The target is the ATP-dependent Clp protease ATP-binding subunit ClpC1 from Micrococcaceae.

Target sequence: MFERFASDTRRIVGYAMDEARDSGDRRLGTEHLLLGALHEPTATGVLGVTLQQAHAAAACLDAAALQAVGLSVAGFEPTSKPAPGRKPPFSSGAKAVMATMVHRATRQHAKEITTADLLLSLLEREEQDPVTALLAAMNVDRDAVRQRLAAPL

Starting minibinder sequence: PLSFRDRREFAAYVEELRDRPPPRRDRELTEAEREDLDRLVEGFARFVRAGEVTLSAARFTARFLAAAGRLGPLAERLRR

Predicted starting complex, target first:
Amino acid sequence: MFERFASDTRRIVGYAMDEARDSGDRRLGTEHLLLGALHEPTATGVLGVTLQQAHAAAACLDAAALQAVGLSVAGFEPTSKPAPGRKPPFSSGAKAVMATMVHRATRQHAKEITTADLLLSLLEREEQDPVTALLAAMNVDRDAVRQRLAAPL
Amino acid sequence: PLSFRDRREFAAYVEELRDRPPPRRDRELTEAEREDLDRLVEGFARFVRAGEVTLSAARFTARFLAAAGRLGPLAERLRR
Repeated sequence: MFERFASDTRRIVGYAMDEARDSGDRRLGTEHLLLGALHEPTATGVLGVTLQQAHAAAACLDAAALQAVGLSVAGFEPTSKPAPGRKPPFSSGAKAVMATMVHRATRQHAKEITTADLLLSLLEREEQDPVTALLAAMNVDRDAVRQRLAAPL
Repeated sequence: PLSFRDRREFAAYVEELRDRPPPRRDRELTEAEREDLDRLVEGFARFVRAGEVTLSAARFTARFLAAAGRLGPLAERLRR
């Protein structure tokens, strides 16, 4: 799968792994793929947001979810650092994103799977998907991003 | 609905849930879905009170139950 990835796309998957481990999550989700992408200037340029903004938005979403049931982040112990070298498995949503990327590149007869393929696949996620919530929290205009990704470079 | 034997069984169930979509709110829940959600509410409230739920599991479970329209029952259970 990854052997067809462009170099920046491969870096993004590696960054997403790091994001999942750093958050203490047991699976690499669609939100981690977006966070990984925001390490690369192509994605920050197209999305119009920084990695710092995305981390802040993710933290706000977590706090809001807990507050809805009367819990606060302060009521939990900080997560311990993950064991080095552990690779969290992909969530079903993240697997679907990866499959969509491959399908798009194949339909277009592309030799490489690009960062644009990844971003477009993330934008196809359902309203309730973690990555969709993160994009909305940052006020990313999905239609504008699609237009930017469709424009000739 | 069956309760969880211990925190380990609950944690394993939460990890399983990460791989499936929450029930849609725009349709009626099946009996199996309703039983699963009731079990999840009870288990979460029990183990979060005991300090046996990680932040990651707690935020996921709260978002999952919110998507399924079960935050009200969870909030009420936690107040007891």

All structures and outcomes below are predictions from a model, and none has been checked by experiment.

What does D19F do, in the binder's first helix?

Result: Predicted binding is about the same. Asp19 forms a salt bridge with target Arg27 and a backbone hydrogen bond to target Ser92. Phe19 gives these up but packs against the target's Arg27 and Pro89, while binder Arg20 picks up a bond to Ser92, which may compensate. The starting design remains the baseline.

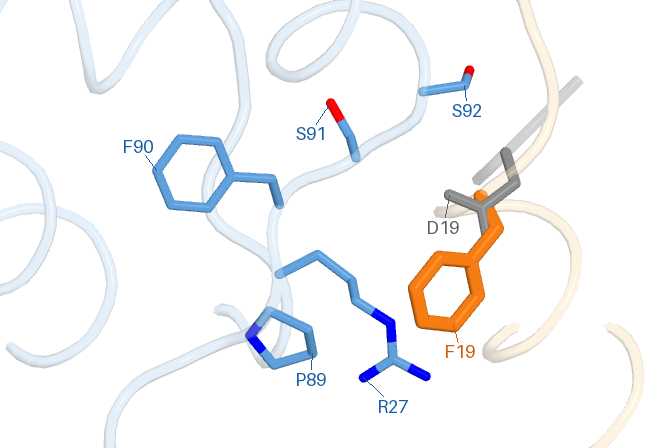
D19F near target Arg27, Pro89 and Ser92, with the old side chain gray, the new one orange and target residues blue. Only one of the repeated predictions is pictured each time, with dashes for its possible hydrogen bonds; the discussion ignores those that don't recur across predictions.

How does T54F fare, in the loop before the binder's third helix?

Result: The mutant is expected to be a weaker binder and is dropped. Thr54 only grazes target Phe76, and with Phe54 the model finds no reliable binding arrangement. A large ring may not suit this edge of the interface.

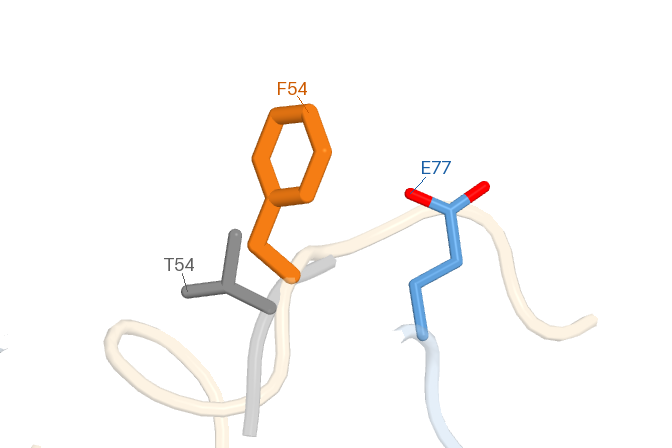
T54F beside target Glu77.

What happens with R18K, in the first helix?

Result: Predicted affinity hardly moves, so the baseline stays. Lys18 lies against target Arg27 as Arg18 does, suggesting that either long, positively charged side chain can serve here.

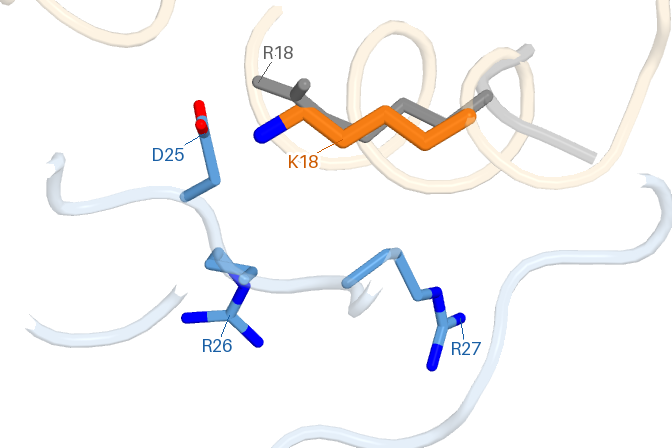
R18K with target Asp25, Arg26 and Arg27.

What comes of pairing V53I, in a binder loop, with L71F, in its fourth helix?

Result: The pair is predicted to weaken binding and is set aside. In the baseline, Val53 brushes target Phe76 and Leu71 rests on target Val69. Both substitutions add bulk, but the mutant cannot be placed with confidence, and neither can be singled out as the cause.

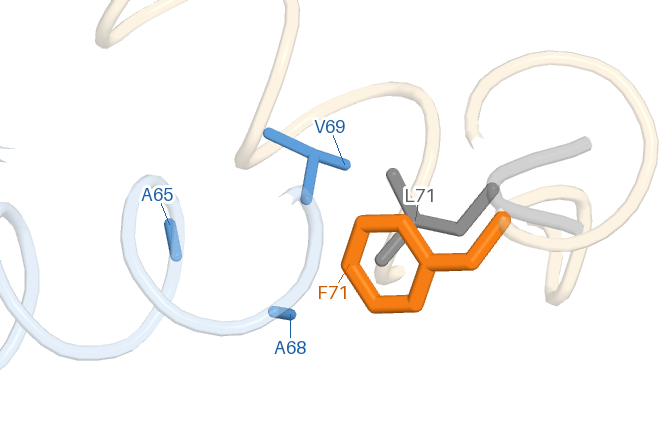
L71F with target Ala65, Ala68 and Val69.

What is the effect of S56N, near the start of the third helix?

Result: S56N is predicted to strengthen binding and becomes the baseline. Ser56 hydrogen-bonds to target Asp25. Asn56 keeps that bond and adds one to the backbone of target Gly24, while binder Arg18 gains contact with target Arg26. The longer amide seems well matched to this polar loop.

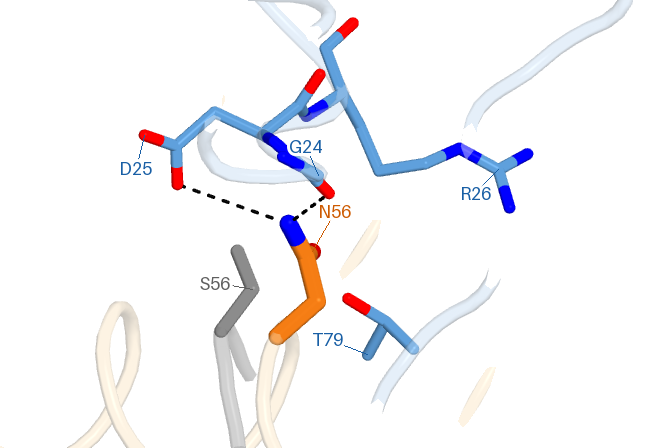
S56N with target Gly24, Asp25, Arg26 and Thr79.

What about L74I, in the fourth helix?

Result: A much weaker binder is expected, and Leu74 stays. The leucine packs against target Val69, whereas the mutant has no dependable docked structure. Isoleucine is equally hydrophobic but branches closer to the backbone, which may disturb the fit or the helix itself.

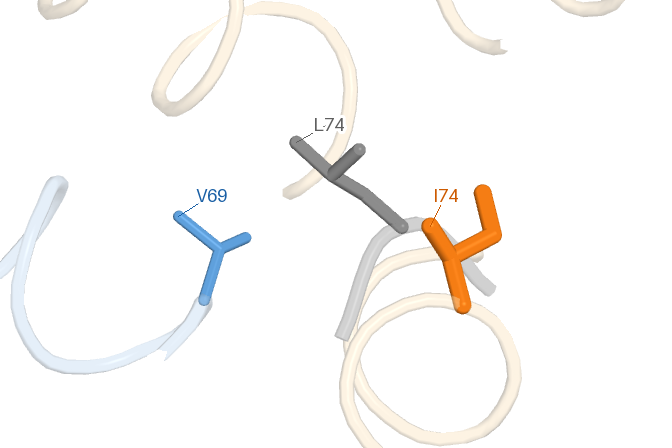
L74I beside target Val69.

How does N56R compare with the baseline?

Result: It is predicted to weaken binding, so Asn56 is kept. Arg56 forms a salt bridge with target Asp25 and bonds to the backbone of target Ser23 instead of Gly24. Binder Arg18 also pairs with Asp25, but leaves target Arg26 and Arg27, and binder Glu15 loses its salt bridge to Arg26. The long side chain may cost more among its neighbors than it gains.

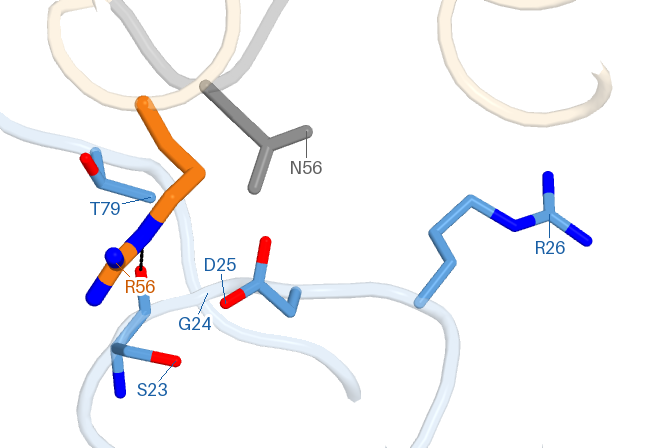
N56R with target Ser23, Gly24, Asp25 and Arg26.

What do R18V and N56S do together?

Result: The expected binding is weaker, and both are dropped. Val18 removes a positive charge close to target Arg27 and still touches that residue, but no longer reaches target Arg26. Ser56 holds the target's Gly24 backbone but not Asp25. The return to serine probably contributes, given the earlier comparison, though the share due to Val18 is unknown.

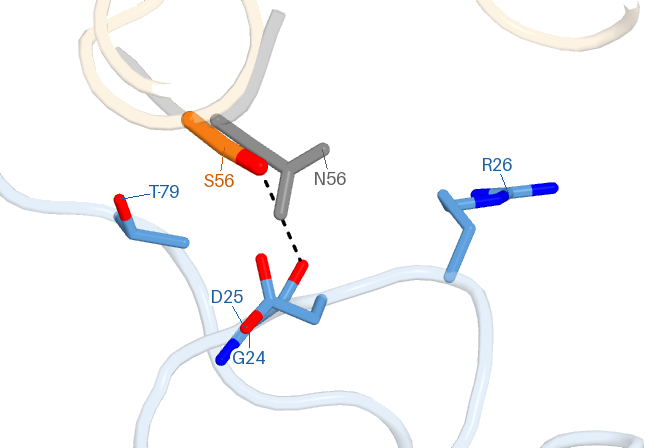
N56S with target Gly24, Asp25, Arg26 and Thr79.

What follows from R20N, in the loop after the first helix, together with L74K?

Result: The combination is predicted to weaken binding greatly and is not kept. No reliable complex emerges. Arg20 has only a glancing contact with target Ser92, while Leu74 sits on target Val69. Because L74I alone also fares badly, losing the leucine is the likelier cause, although R20N may contribute.

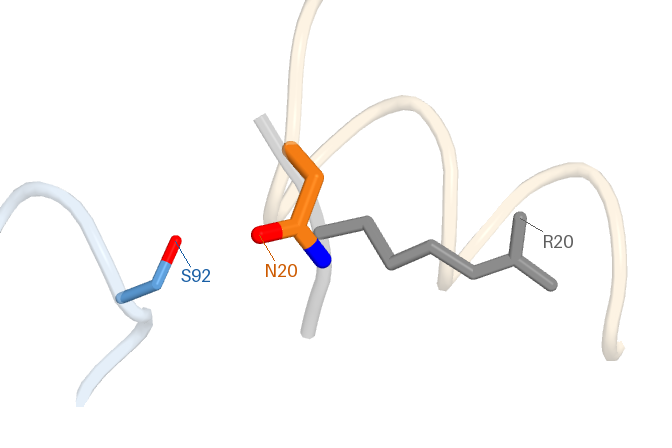
R20N beside target Ser92.

What does R63Q do, in the third helix?

Result: Predicted binding falls sharply, and Arg63 stays. In the baseline it forms salt bridges with target Glu31 and Asp62. Glutamine is polar but neutral, and the mutant cannot be docked convincingly, suggesting that this acidic patch needs a positive partner.

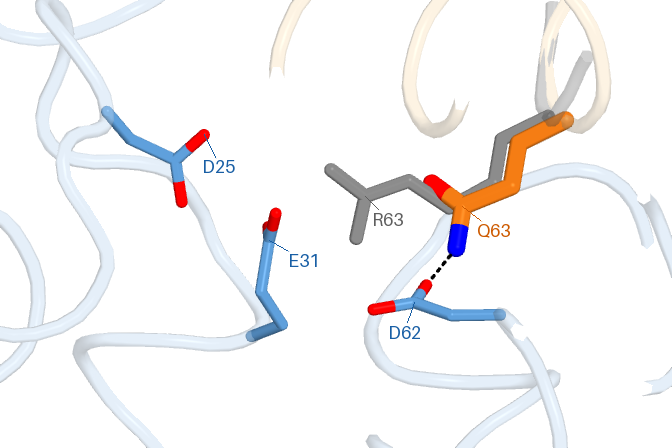
R63Q with target Asp25, Glu31 and Asp62.

And R59D, a turn earlier in the same helix?

Result: This mutant is expected to be a far weaker binder and is discarded. Arg59 forms salt bridges with target Asp25 and Asp62 and hydrogen-bonds to the backbone of target Ser23. Aspartate is shorter and would bring a negative charge toward those acids, a likely reason why no trustworthy complex is found.

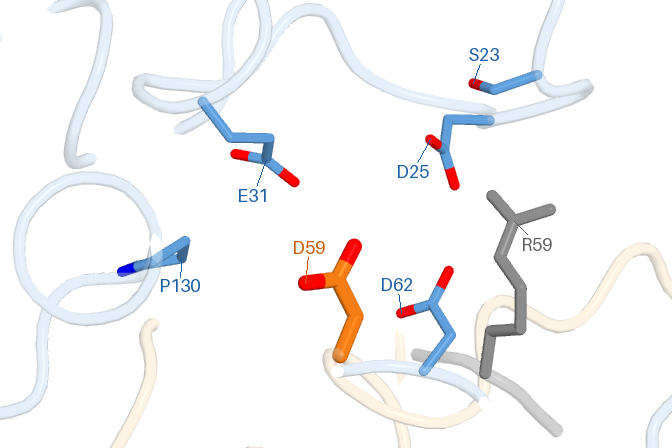
R59D laid onto the baseline's pose, with target Ser23, Asp25, Glu31 and Asp62.

What happens when E15V, A58F, R63Y and A67L are combined?

Result: Together they are predicted to weaken binding severely, and none is kept. The mutant's position on the target is uncertain. It gives up Glu15's salt bridges to target Arg26 and Arg27, and Arg63's to the acidic patch. It also enlarges Ala58, which lies against target Phe76, and Ala67, near target Gln128. Losing Arg63 could be enough, judging from R63Q, but the effects cannot be separated.

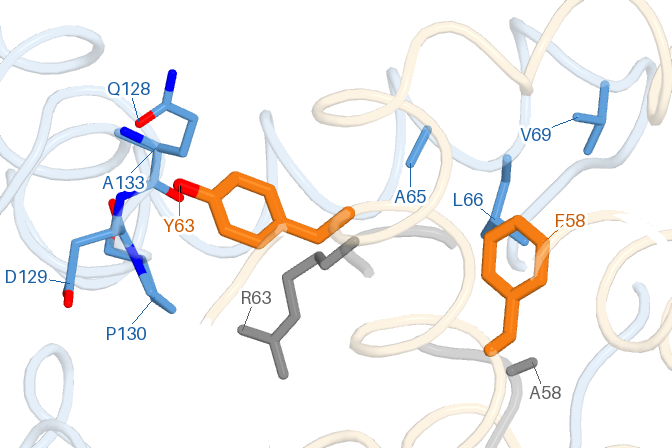
R63Y and A58F with target Ala65, Leu66, Val69 and Gln128.

How does the binder respond to V48H, in its second helix, together with V53L?

Result: The mutant is expected to be a stronger binder and becomes the baseline. His48 covers target Leu71 and Phe76 as Val48 does, and Leu53 packs against Phe76, which Val53 only skims. Elsewhere, binder Arg7 gains a salt bridge to target Glu77 and binder Arg18 to target Asp25 and Glu31, while some contacts with target Arg26 are lost. Fuller packing around Phe76 may explain the gain, but neither substitution is tried alone.

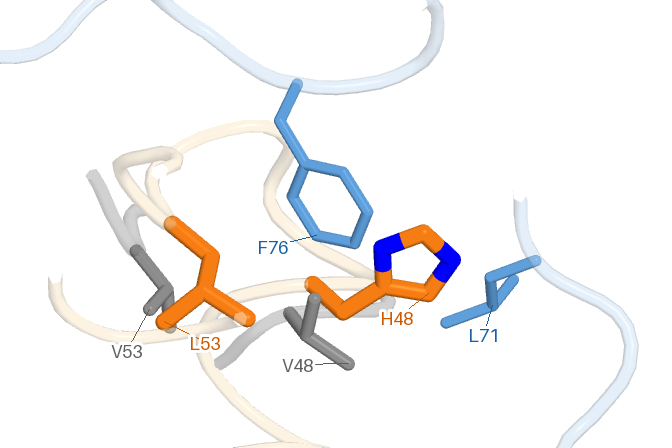
V48H and V53L with target Leu71 and Phe76.

What is the effect of T54D?

Result: It is predicted to strengthen binding and joins the baseline. The contacts do not explain why: like Thr54, Asp54 only grazes target Phe76 and Glu77, and binder Arg7 loses its salt bridge to Glu77. Aspartate often caps the start of a helix, so it might steady the binder's third helix in a way that phenylalanine could not.

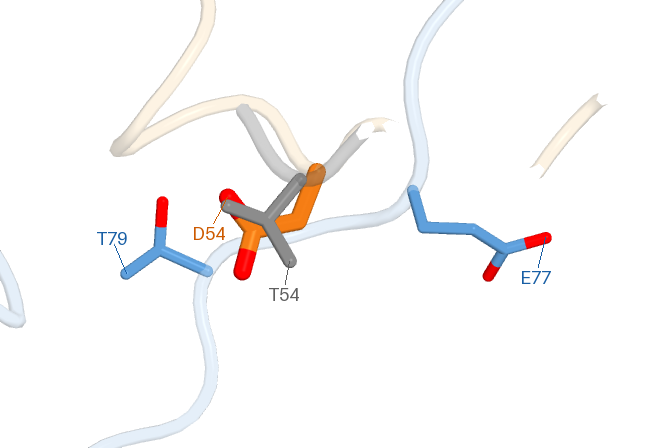
T54D with target Glu77 and Thr79.

What does D19S do on this baseline?

Result: The prediction is essentially unchanged, and Asp19 stays. Ser19 loses the salt bridge and packing with target Arg27 but keeps a backbone hydrogen bond to target Ser92, and binder Asp54 settles against target Thr79. As with D19F, the negative charge appears dispensable.

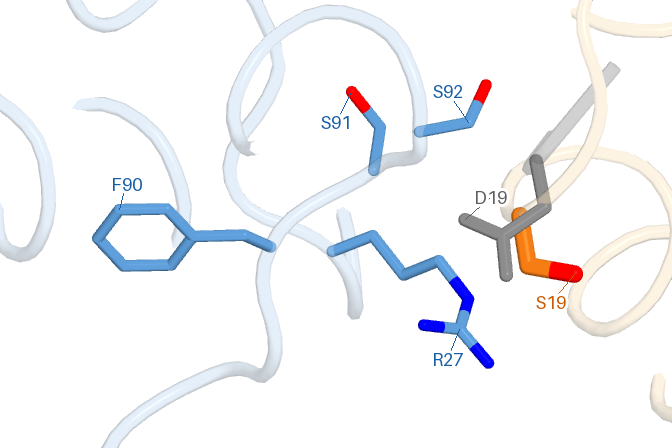
D19S with target Arg27, Ser91 and Ser92.

What if D19S is paired with R8A, also in the first helix?

Result: Binding is expected to be much the same, and neither is carried forward. Neither Arg8 nor Ala8 makes lasting contact with the target. Ser19 again lacks the salt bridge, but here it touches target Arg27 and bonds backbone to backbone with target Ser92.

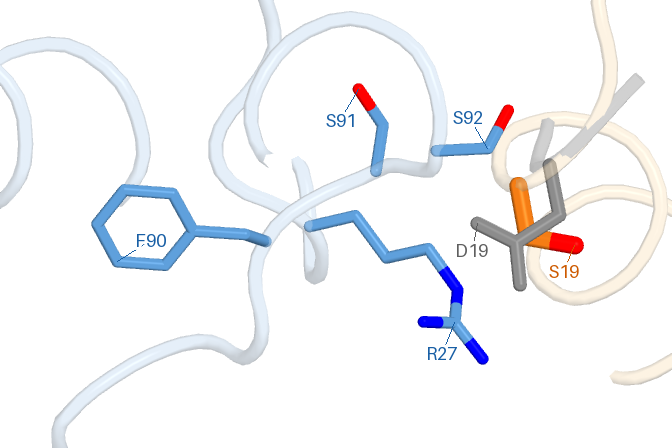
D19S, from the mutant with R8A, near target Arg27 and Ser92.

What do L17M, D19S, A66Q and R77A do as a set?

Result: The set is predicted to strengthen binding, and all of it enters the baseline. Gln66, in the third helix, packs against target Ala65, which Ala66 scarcely reaches. Ser19 contacts target Arg27 and Ser92 as in the previous mutant, and binder positions 17 and 77 have no persistent target contact before or after. Since D19S alone makes little difference, Gln66 is a plausible contributor, but indirect effects of the others cannot be excluded.

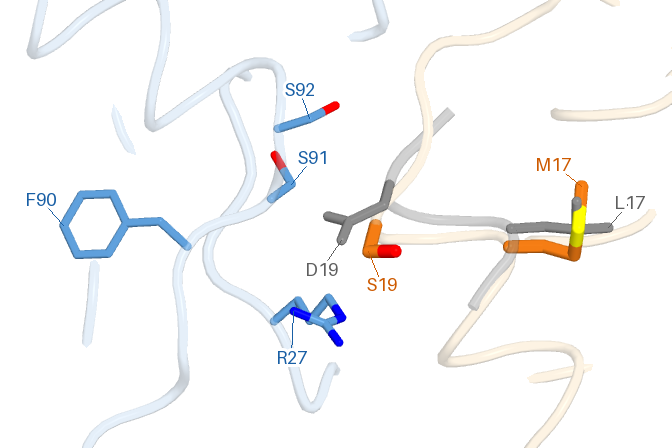
D19S and L17M with target Arg27, Phe90, Ser91 and Ser92.

This last mutant is the best design overall. It carries L17M, D19S, V48H, V53L, T54D, S56N, A66Q and R77A, has a confidently modelled interface, and is expected to be a far stronger binder than the starting design.

Final sequence: PLSFRDRREFAAYVEEMRSRPPPRRDRELTEAEREDLDRLVEGFARFHRAGELDLNAARFTARFLQAAGRLGPLAEALRR

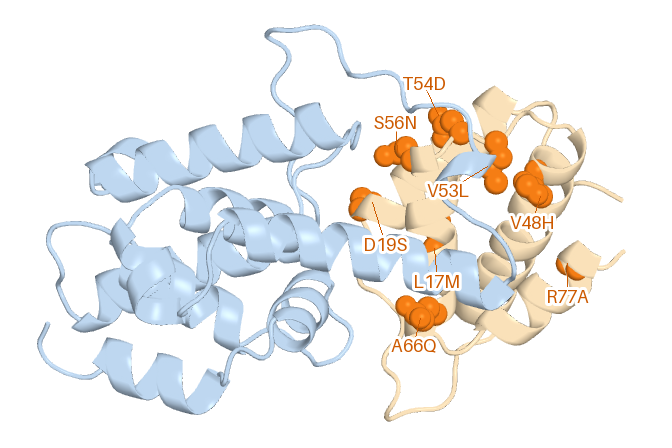
The final complex, with the target pale blue, the binder pale orange and side chains that differ from the start as orange spheres.

For this target, the predictions favor positive charge facing the acidic patch around Asp25 and Asp62, supplied by binder Arg59 and Arg63. Beside them, they favor a compact amide at binder position 56, where asparagine bonds to the target's Gly24 and Asp25 and does better than serine or arginine.

They also favor close nonpolar packing. Binder Leu71, Leu74 and Leu78 cover target Val69, while binder Phe44, His48, Leu53, Leu55 and Ala58 cover the surface formed by target Leu71 and Phe76. At its edge, binder position 54 does best with aspartate.

The binder's first helix, where Glu15, Arg18 and Ser19 meet target Arg26, Arg27 and Ser92, is more forgiving, accepting lysine at 18 and varied side chains at 19. The changes to avoid, by these predictions, are reversing the charge at 59, neutralizing 63, placing a large ring at 54 and replacing Leu74, even with isoleucine.